A tryptophan on one helix of the target, an ABM domain-containing protein from Myxococcota, offers a broad aromatic surface at a site formed by helices and strands. The binder is a 115-residue nanobody. All structures and effects described here are model-based predictions, and none has been checked by experiment.

Target sequence: MANMVIAVYRPREGHEARLLEVVREHVPALRRLGLATARPPVVLRAKDGSLLEIFEWVSAEAVEKAHHHPEVQKLWARFEEVCEWTPLGALEEAKVPFSHFDLVEF

Starting nanobody: QVQLQESGGGLVQAGGSLRLSCAASGSTKFIIAMTWYRQAPGKQREWVATMRNDGSITYASSVEGRFTLSRDNAKNTVYLQMNSLKPEDTAVYYCNLQGPFLEYWGQGTQVTVSS

Predicted starting complex, target first:
Amino acid sequence: MANMVIAVYRPREGHEARLLEVVREHVPALRRLGLATARPPVVLRAKDGSLLEIFEWVSAEAVEKAHHHPEVQKLWARFEEVCEWTPLGALEEAKVPFSHFDLVEF
Amino acid sequence: QVQLQESGGGLVQAGGSLRLSCAASGSTKFIIAMTWYRQAPGKQREWVATMRNDGSITYASSVEGRFTLSRDNAKNTVYLQMNSLKPEDTAVYYCNLQGPFLEYWGQGTQVTVSS
Repeated sequence: MANMVIAVYRPREGHEARLLEVVREHVPALRRLGLATARPPVVLRAKDGSLLEIFEWVSAEAVEKAHHHPEVQKLWARFEEVCEWTPLGALEEAKVPFSHFDLVEF
Repeated sequence: QVQLQESGGGLVQAGGSLRLSCAASGSTKFIIAMTWYRQAPGKQREWVATMRNDGSITYASSVEGRFTLSRDNAKNTVYLQMNSLKPEDTAVYYCNLQGPFLEYWGQGTQVTVSS
């Protein structure tokens, strides 16, 4: 069963441009590997500079496969270098109704 | 696939101590956080303590000062030292490991604190 996720990436100081490059590559790579669906991701920027990546996994099994796939592991190592994975609830936007974000386009 | 195994639970009198262990086996290269939860019969699962990959540790107010979370990276094991136990601490304690887009749960270990 496919499922949508919201990932939140808080860039490390000075790594904002590098984070954008990793996010640009992320869903396209997962899609090429058959792990994400063809649904286009939505990428948003929060007030604190965090990026939200909203996308669809093809299945729970695809997530498991990603954890063990060498190409995905290399990509996620780049995420770890340039950002922290933070909970959605840590965003100020998560504390108010009707939150607004800037759209990020590649 | 990662598997989590809790151990160290048991029966103890109030005021006593227990040390829970959560051993991770299998392979994941990316760990965001390791967390203990507990669930008493008829209650919702309650967050107890979290250690994030940067080493920061947070505790629920109900256990702060009595419980200590620690990690042995060489053994892929997280420990929860529980001191000054109270009957209210009686629950099944679950270990949780959060990775990118996926979390893993152990099967739980029973802690029973008698009056």

Numbering is sequential along each chain, without an antibody scheme. Initially, the binder's Phe30 (CDR1) and its Pro100 and Phe101 (CDR3) gather around that target tryptophan, Trp76. Each candidate is compared with the parent, the best design so far.

## Candidate 1

As a result of S27G, I32N and F101Y, predicted affinity is lost. The binder's Tyr101 adds a hydrogen bond to target Tyr9 and reaches Val63, but leaves His26. In CDR1, Gly27 gives up a faint touch on target His68, polar Asn32 only grazes Trp85, and Lys29 leaves Gln73. These losses may outweigh the new bond.

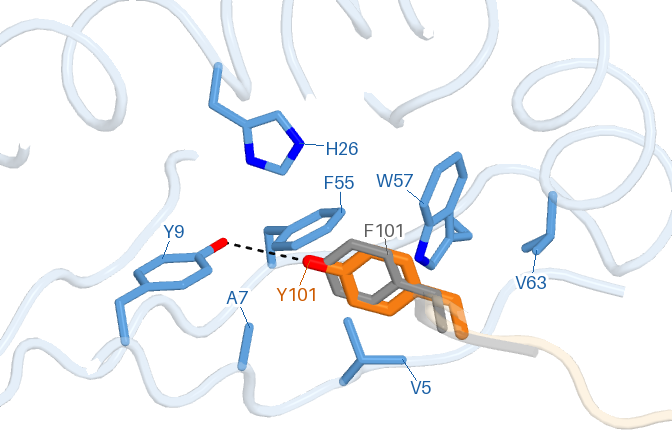
F101Y near target Tyr9, His26 and Val63, with the old side chain gray, the new one orange and target residues blue. Dashes in these pictures mark polar contacts in a single prediction; the description keeps to bonds found in a majority of the models.

## Candidate 2

The variant with F30H, N53P (CDR2), P100E and Y104F (CDR3) shows a large predicted loss of affinity. No reliable pose emerges. The parent's Phe30 and Pro100 both rest against target Trp76, so polar or charged replacements plausibly suit that surface poorly.

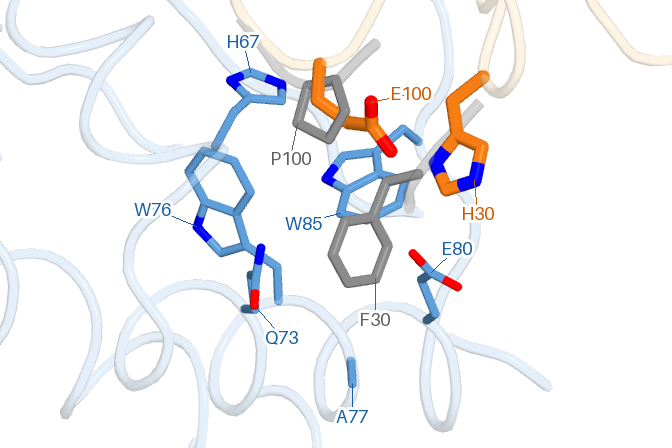
P100E and F30H near target His67, Trp76 and Trp85.

## Candidate 3

According to the prediction, F30N and P100L make the binder much worse at holding the target. The model cannot place it with confidence. Small, polar asparagine is unlikely to cover target Gln73, Trp76, Ala77 and Glu80 as Phe30 does, though leucine's part cannot be separated.

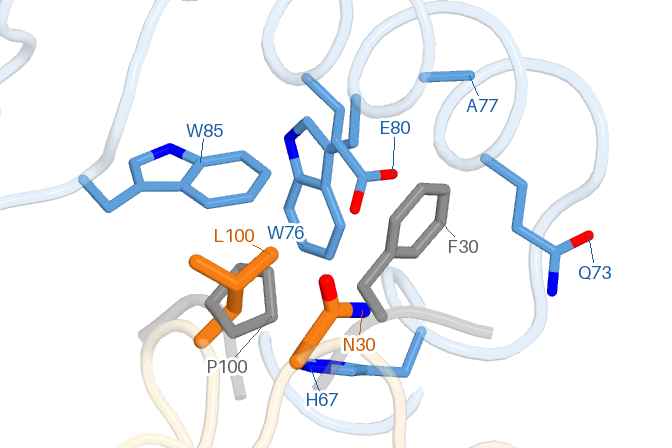
P100L and F30N near target Gln73, Trp76 and Trp85.

## Candidate 4

With G99I, P100T and F101W, all in CDR3, the modelled association seems to deteriorate. The binder's Ile99 leans on target His67, Thr100 gains an extra hydrogen bond to it, and Trp101 keeps phenylalanine's partners. Lys29 loses target Gln73, but otherwise the contacts do not explain the decline.

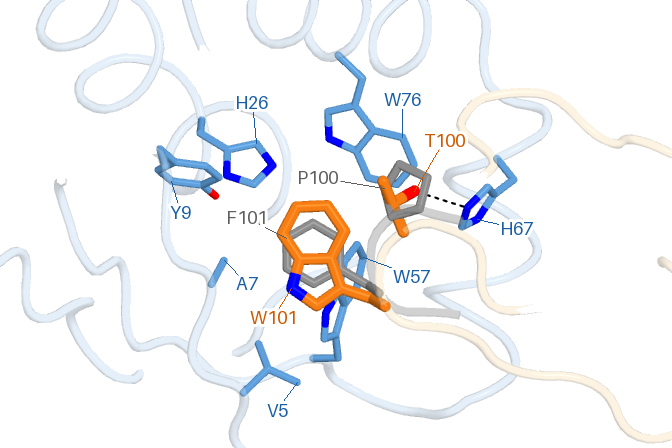
F101W and P100T near target Trp57, His67 and Trp76.

## Candidate 5

As a result of G99F, F101I and Y104P, much predicted affinity is lost. The pose becomes uncertain. The parent's Phe101 fills a largely hydrophobic pocket of target Val5, Ala7, His26, Phe55, Trp57 and Trp76. Isoleucine may underfill it, while replacing glycine and introducing proline could distort CDR3.

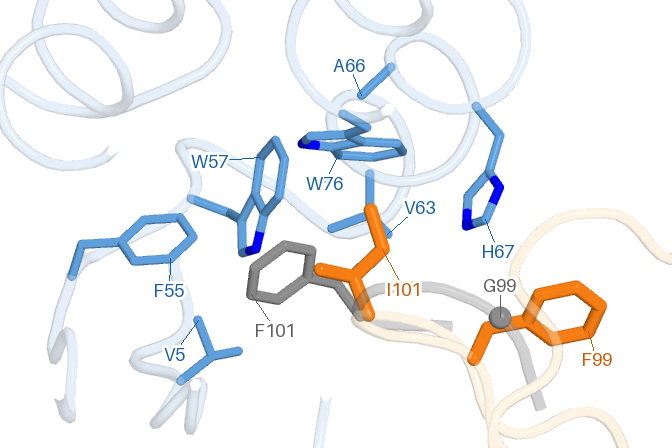
F101I and G99F near target Phe55, Trp57 and His67.

## Candidate 6

The variant with A33S (CDR1), N53K and F101Y shows a predicted gain in affinity. Where the binder's Asn53 only brushed target Glu80, the longer, positive Lys53 forms a salt bridge. Tyr101 hydrogen-bonds to target Tyr9 and reaches Val63 while retaining His26. Ser33 makes no lasting contact, and Leu102 lets go of target Val63.

Since F101Y also appears in candidate 1, its effect may depend on the accompanying mutations. This candidate becomes the parent.

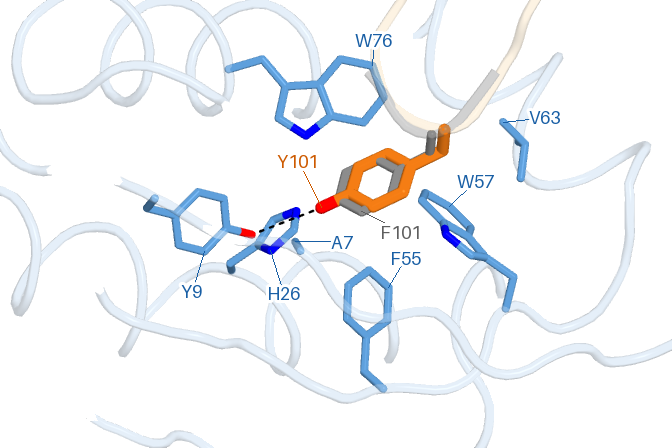
F101Y near target Tyr9, His26 and Val63.

## Candidate 7

According to the prediction, K29R, F30W, P100L and L102T make the binder better at holding the target. Its residue 29 trades contact with target Gln73 for a salt bridge to Glu80. The larger Trp30 leaves Glu80 and extends to His67, still covering Gln73, Trp76 and Ala77. Leu100 keeps the backbone hydrogen bond to target His67 and the packing against Trp76 and Trp85, while Thr102 shifts from His67 to Val63.

Leucine is thus tolerated at position 100, which casts suspicion on F30N in candidate 3. All four mutations pass into the new parent.

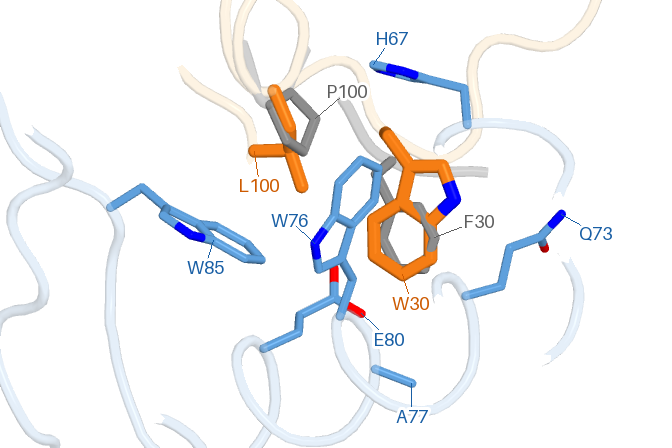
F30W and P100L near target His67, Trp76 and Glu80.

## Candidate 8

With I31A and I32L in CDR1, the modelled association seems to improve. Binder position 31 has no stable contact before or after, and Leu32 lies against target Trp85 as isoleucine did. Farther away, the binder's Tyr104 settles against target Glu64. A subtle adjustment of the loops is possible, but the local contacts offer no explanation. Both mutations are carried forward.

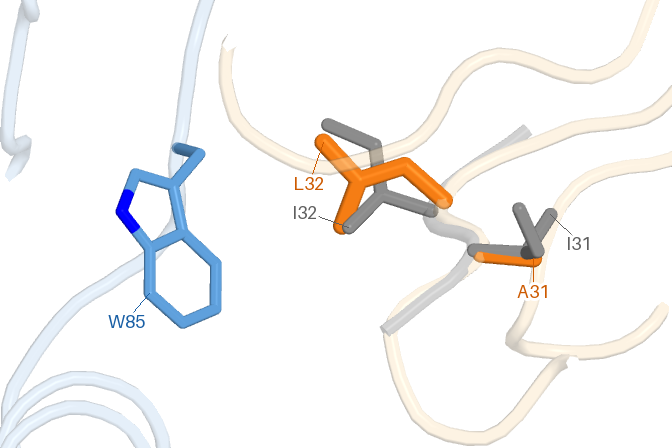
I32L and I31A with target Trp85.

## Candidate 9

As a result of W30S, L100V and T102H, predicted affinity falls sharply. No dependable pose is found. Serine and valine both offer less nonpolar surface where the parent covers target Trp76, a likely cost, and histidine replaces the threonine beside target Val63.

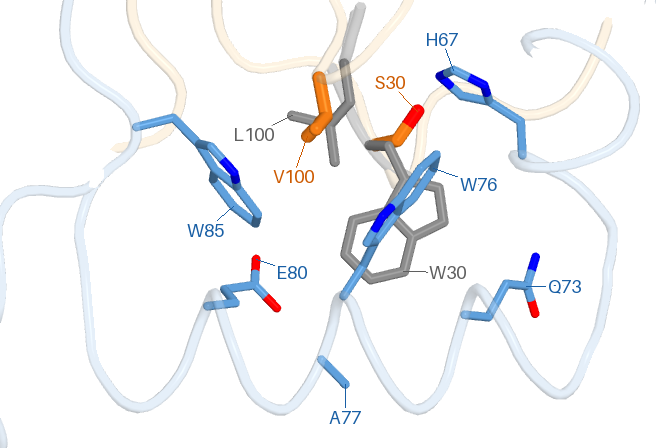
L100V and W30S near target Trp76 and Trp85, with the variant laid onto the parent's pose.

## Candidate 10

The variant with S27F, L32F, L100F and Y104K shows a large predicted loss of affinity. The binder's Phe27 only skims target His67, His68 and Gln73, and Phe32 has a looser contact with Trp85 than leucine had. Phe100 keeps leucine's partners, while Lys104 swaps tyrosine's hydrogen bond and packing at target Glu64 for a salt bridge. The added bulk may fit poorly, and the new charge pair does not rescue it.

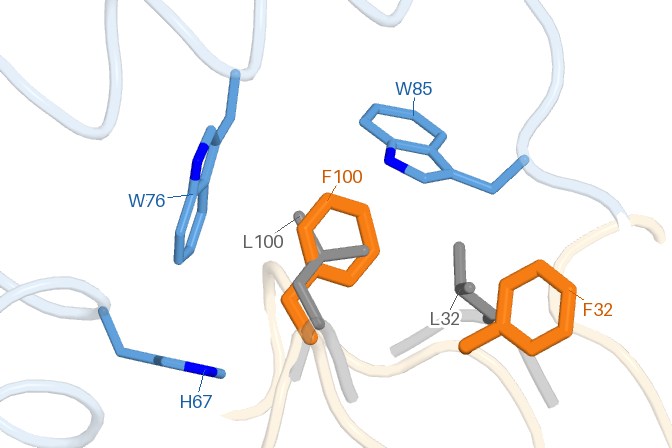
L100F and L32F near target His67, Trp76 and Trp85.

## Candidate 11

According to the prediction, G99F, L100M and Y101V make the binder far worse at holding the target. Its placement is unresolved. Valine lacks both the pocket-filling ring of Tyr101 and the hydroxyl that reaches target Tyr9. G99F, shared with candidate 5, may also contribute.

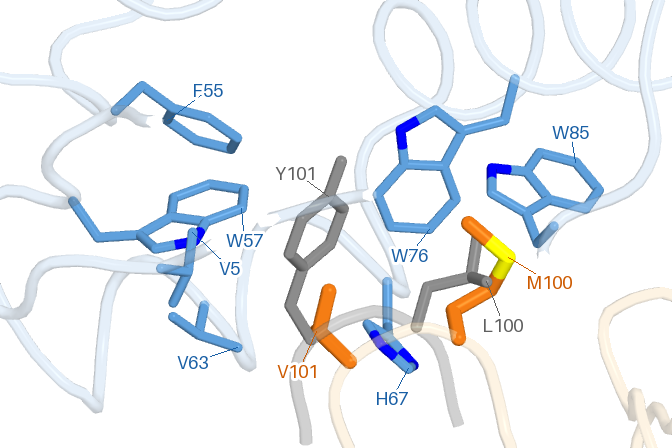
Y101V and L100M near target Phe55, Trp57 and Trp76.

## Candidate 12

With L100M, Y101H and Y104L, the modelled association seems to deteriorate severely. The model settles on no trustworthy pose. Histidine keeps a ring at binder position 101 but is probably too small and polar for the pocket, and Leu104 cannot make tyrosine's hydrogen bond to target Glu64.

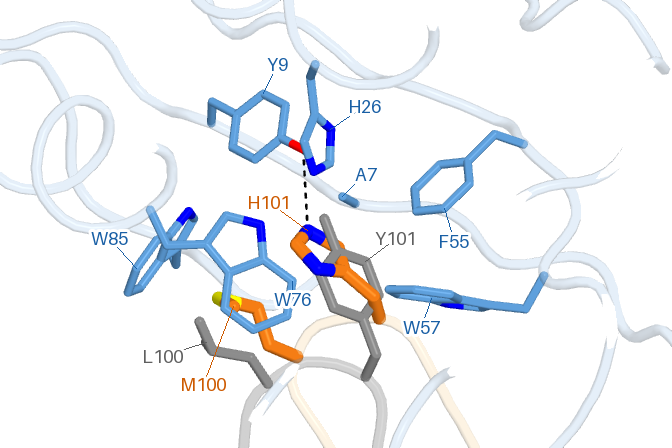
Y101H and L100M near target Tyr9, Phe55 and Trp76.

## Candidate 13

As a result of L100P, Y101F and T102I, much predicted affinity is lost. The binder's Pro100 keeps leucine's partners and Ile102 spreads from target Val63 to Glu64 and His67, but Phe101 loses Tyr9 and Val63 while touching His26. In CDR1, Arg29 parts from target Glu80, and Trp30 from Gln73 and Trp76. The two loops therefore appear to depend on each other.

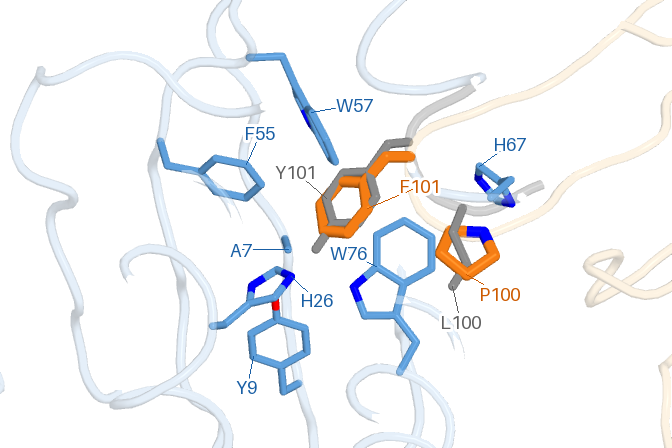
Y101F and L100P near target Tyr9, His67 and Trp76.

## Candidate 14

The variant with S27I, W30E, T102R and Y104L shows a steep predicted loss of affinity. There is no convincing pose to inspect. Glutamate at binder position 30 removes the ring from target Trp76 and could be repelled by nearby Glu80, while arginine may be a poor partner for target Val63.

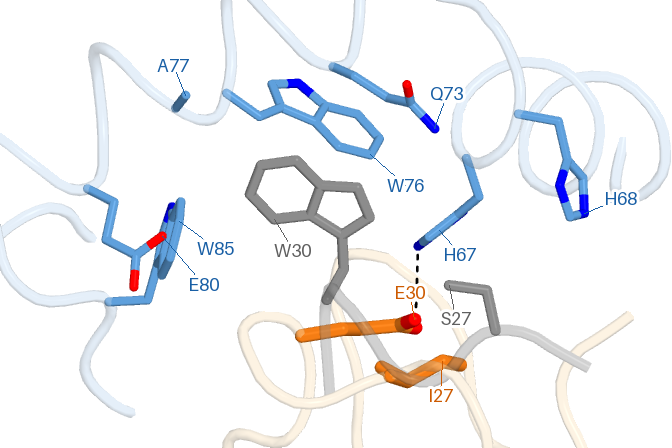
W30E and S27I near target His68, Trp76 and Glu80.

## Candidate 15

According to the prediction, W30F and Y104R make the binder much worse at holding the target. Its Phe30 keeps target Gln73 and Trp76 and touches Glu80, but gives up His67 and Ala77. Arg104 forms a salt bridge with target Glu64 in place of tyrosine's hydrogen bond and packing. As in candidate 10, an exposed charge pair may be worth less than the close contact it replaces, though neither mutation is tested alone.

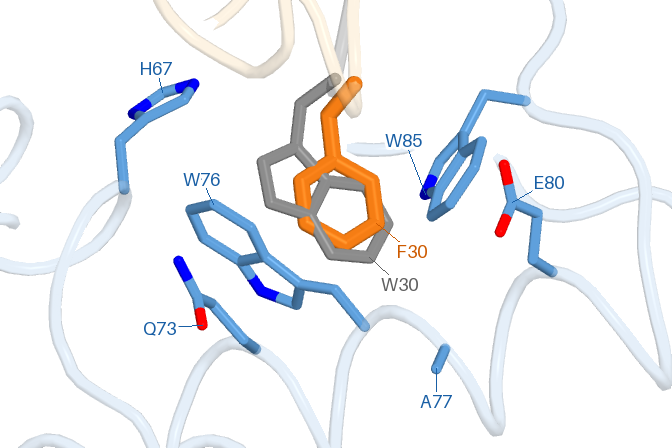
W30F near target His67, Trp76 and Ala77.

## Candidate 16

With R29N, W30H, Y101F and Y104N, the modelled association seems to deteriorate greatly. The binding pose is left in doubt. The mutations remove the charge that meets target Glu80, shrink the ring on Trp76, and delete the tyrosine hydroxyls that meet Tyr9 and Glu64. Any of these could matter.

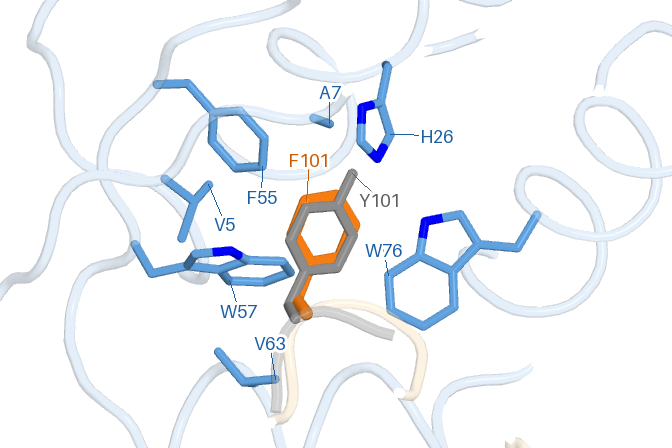
Y101F near target His26, Phe55 and Trp57.

## What the target asks of a binder

The best design is candidate 8, which combines K29R, F30W, I31A, I32L, A33S, N53K, P100L, F101Y and L102T. It has a confidently modelled interface and far better predicted affinity than the starting nanobody.

Final sequence: QVQLQESGGGLVQAGGSLRLSCAASGSTRWALSMTWYRQAPGKQREWVATMRKDGSITYASSVEGRFTLSRDNAKNTVYLQMNSLKPEDTAVYYCNLQGLYTEYWGQGTQVTVSS

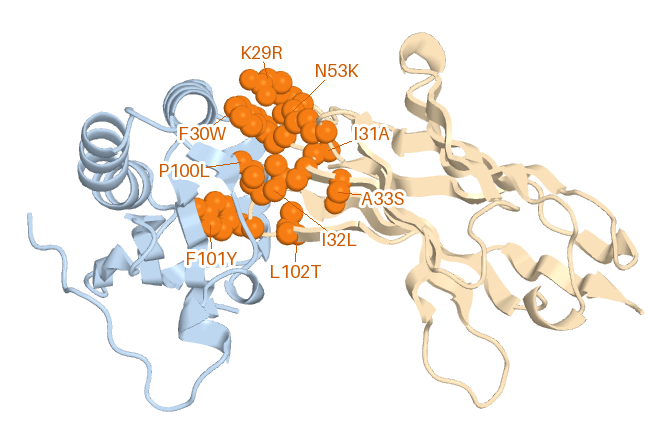
The final complex, with the target pale blue, the binder pale orange and side chains that differ from the start as orange spheres.

Because mutations arrive in groups, preferences at single positions remain inferences. The predictions favor tyrosine at binder position 101, filling the pocket by target Phe55 and Trp57 and hydrogen-bonding to Tyr9. They favor tryptophan at 30 and leucine at 100 against target Trp76, with the backbone of 100 bonded to His67. Around this core, they favor leucine at 32 on target Trp85, positive side chains at 29 and 53 for Glu80, threonine at 102 by Val63, and tyrosine at 104 against Glu64.

They argue against small or polar substitutes for the rings at binder positions 30 and 101, which appear only in candidates without a reliable pose. They also disfavor designs that replace Gly99 with a bulky residue or trade Tyr104 for a positive charge.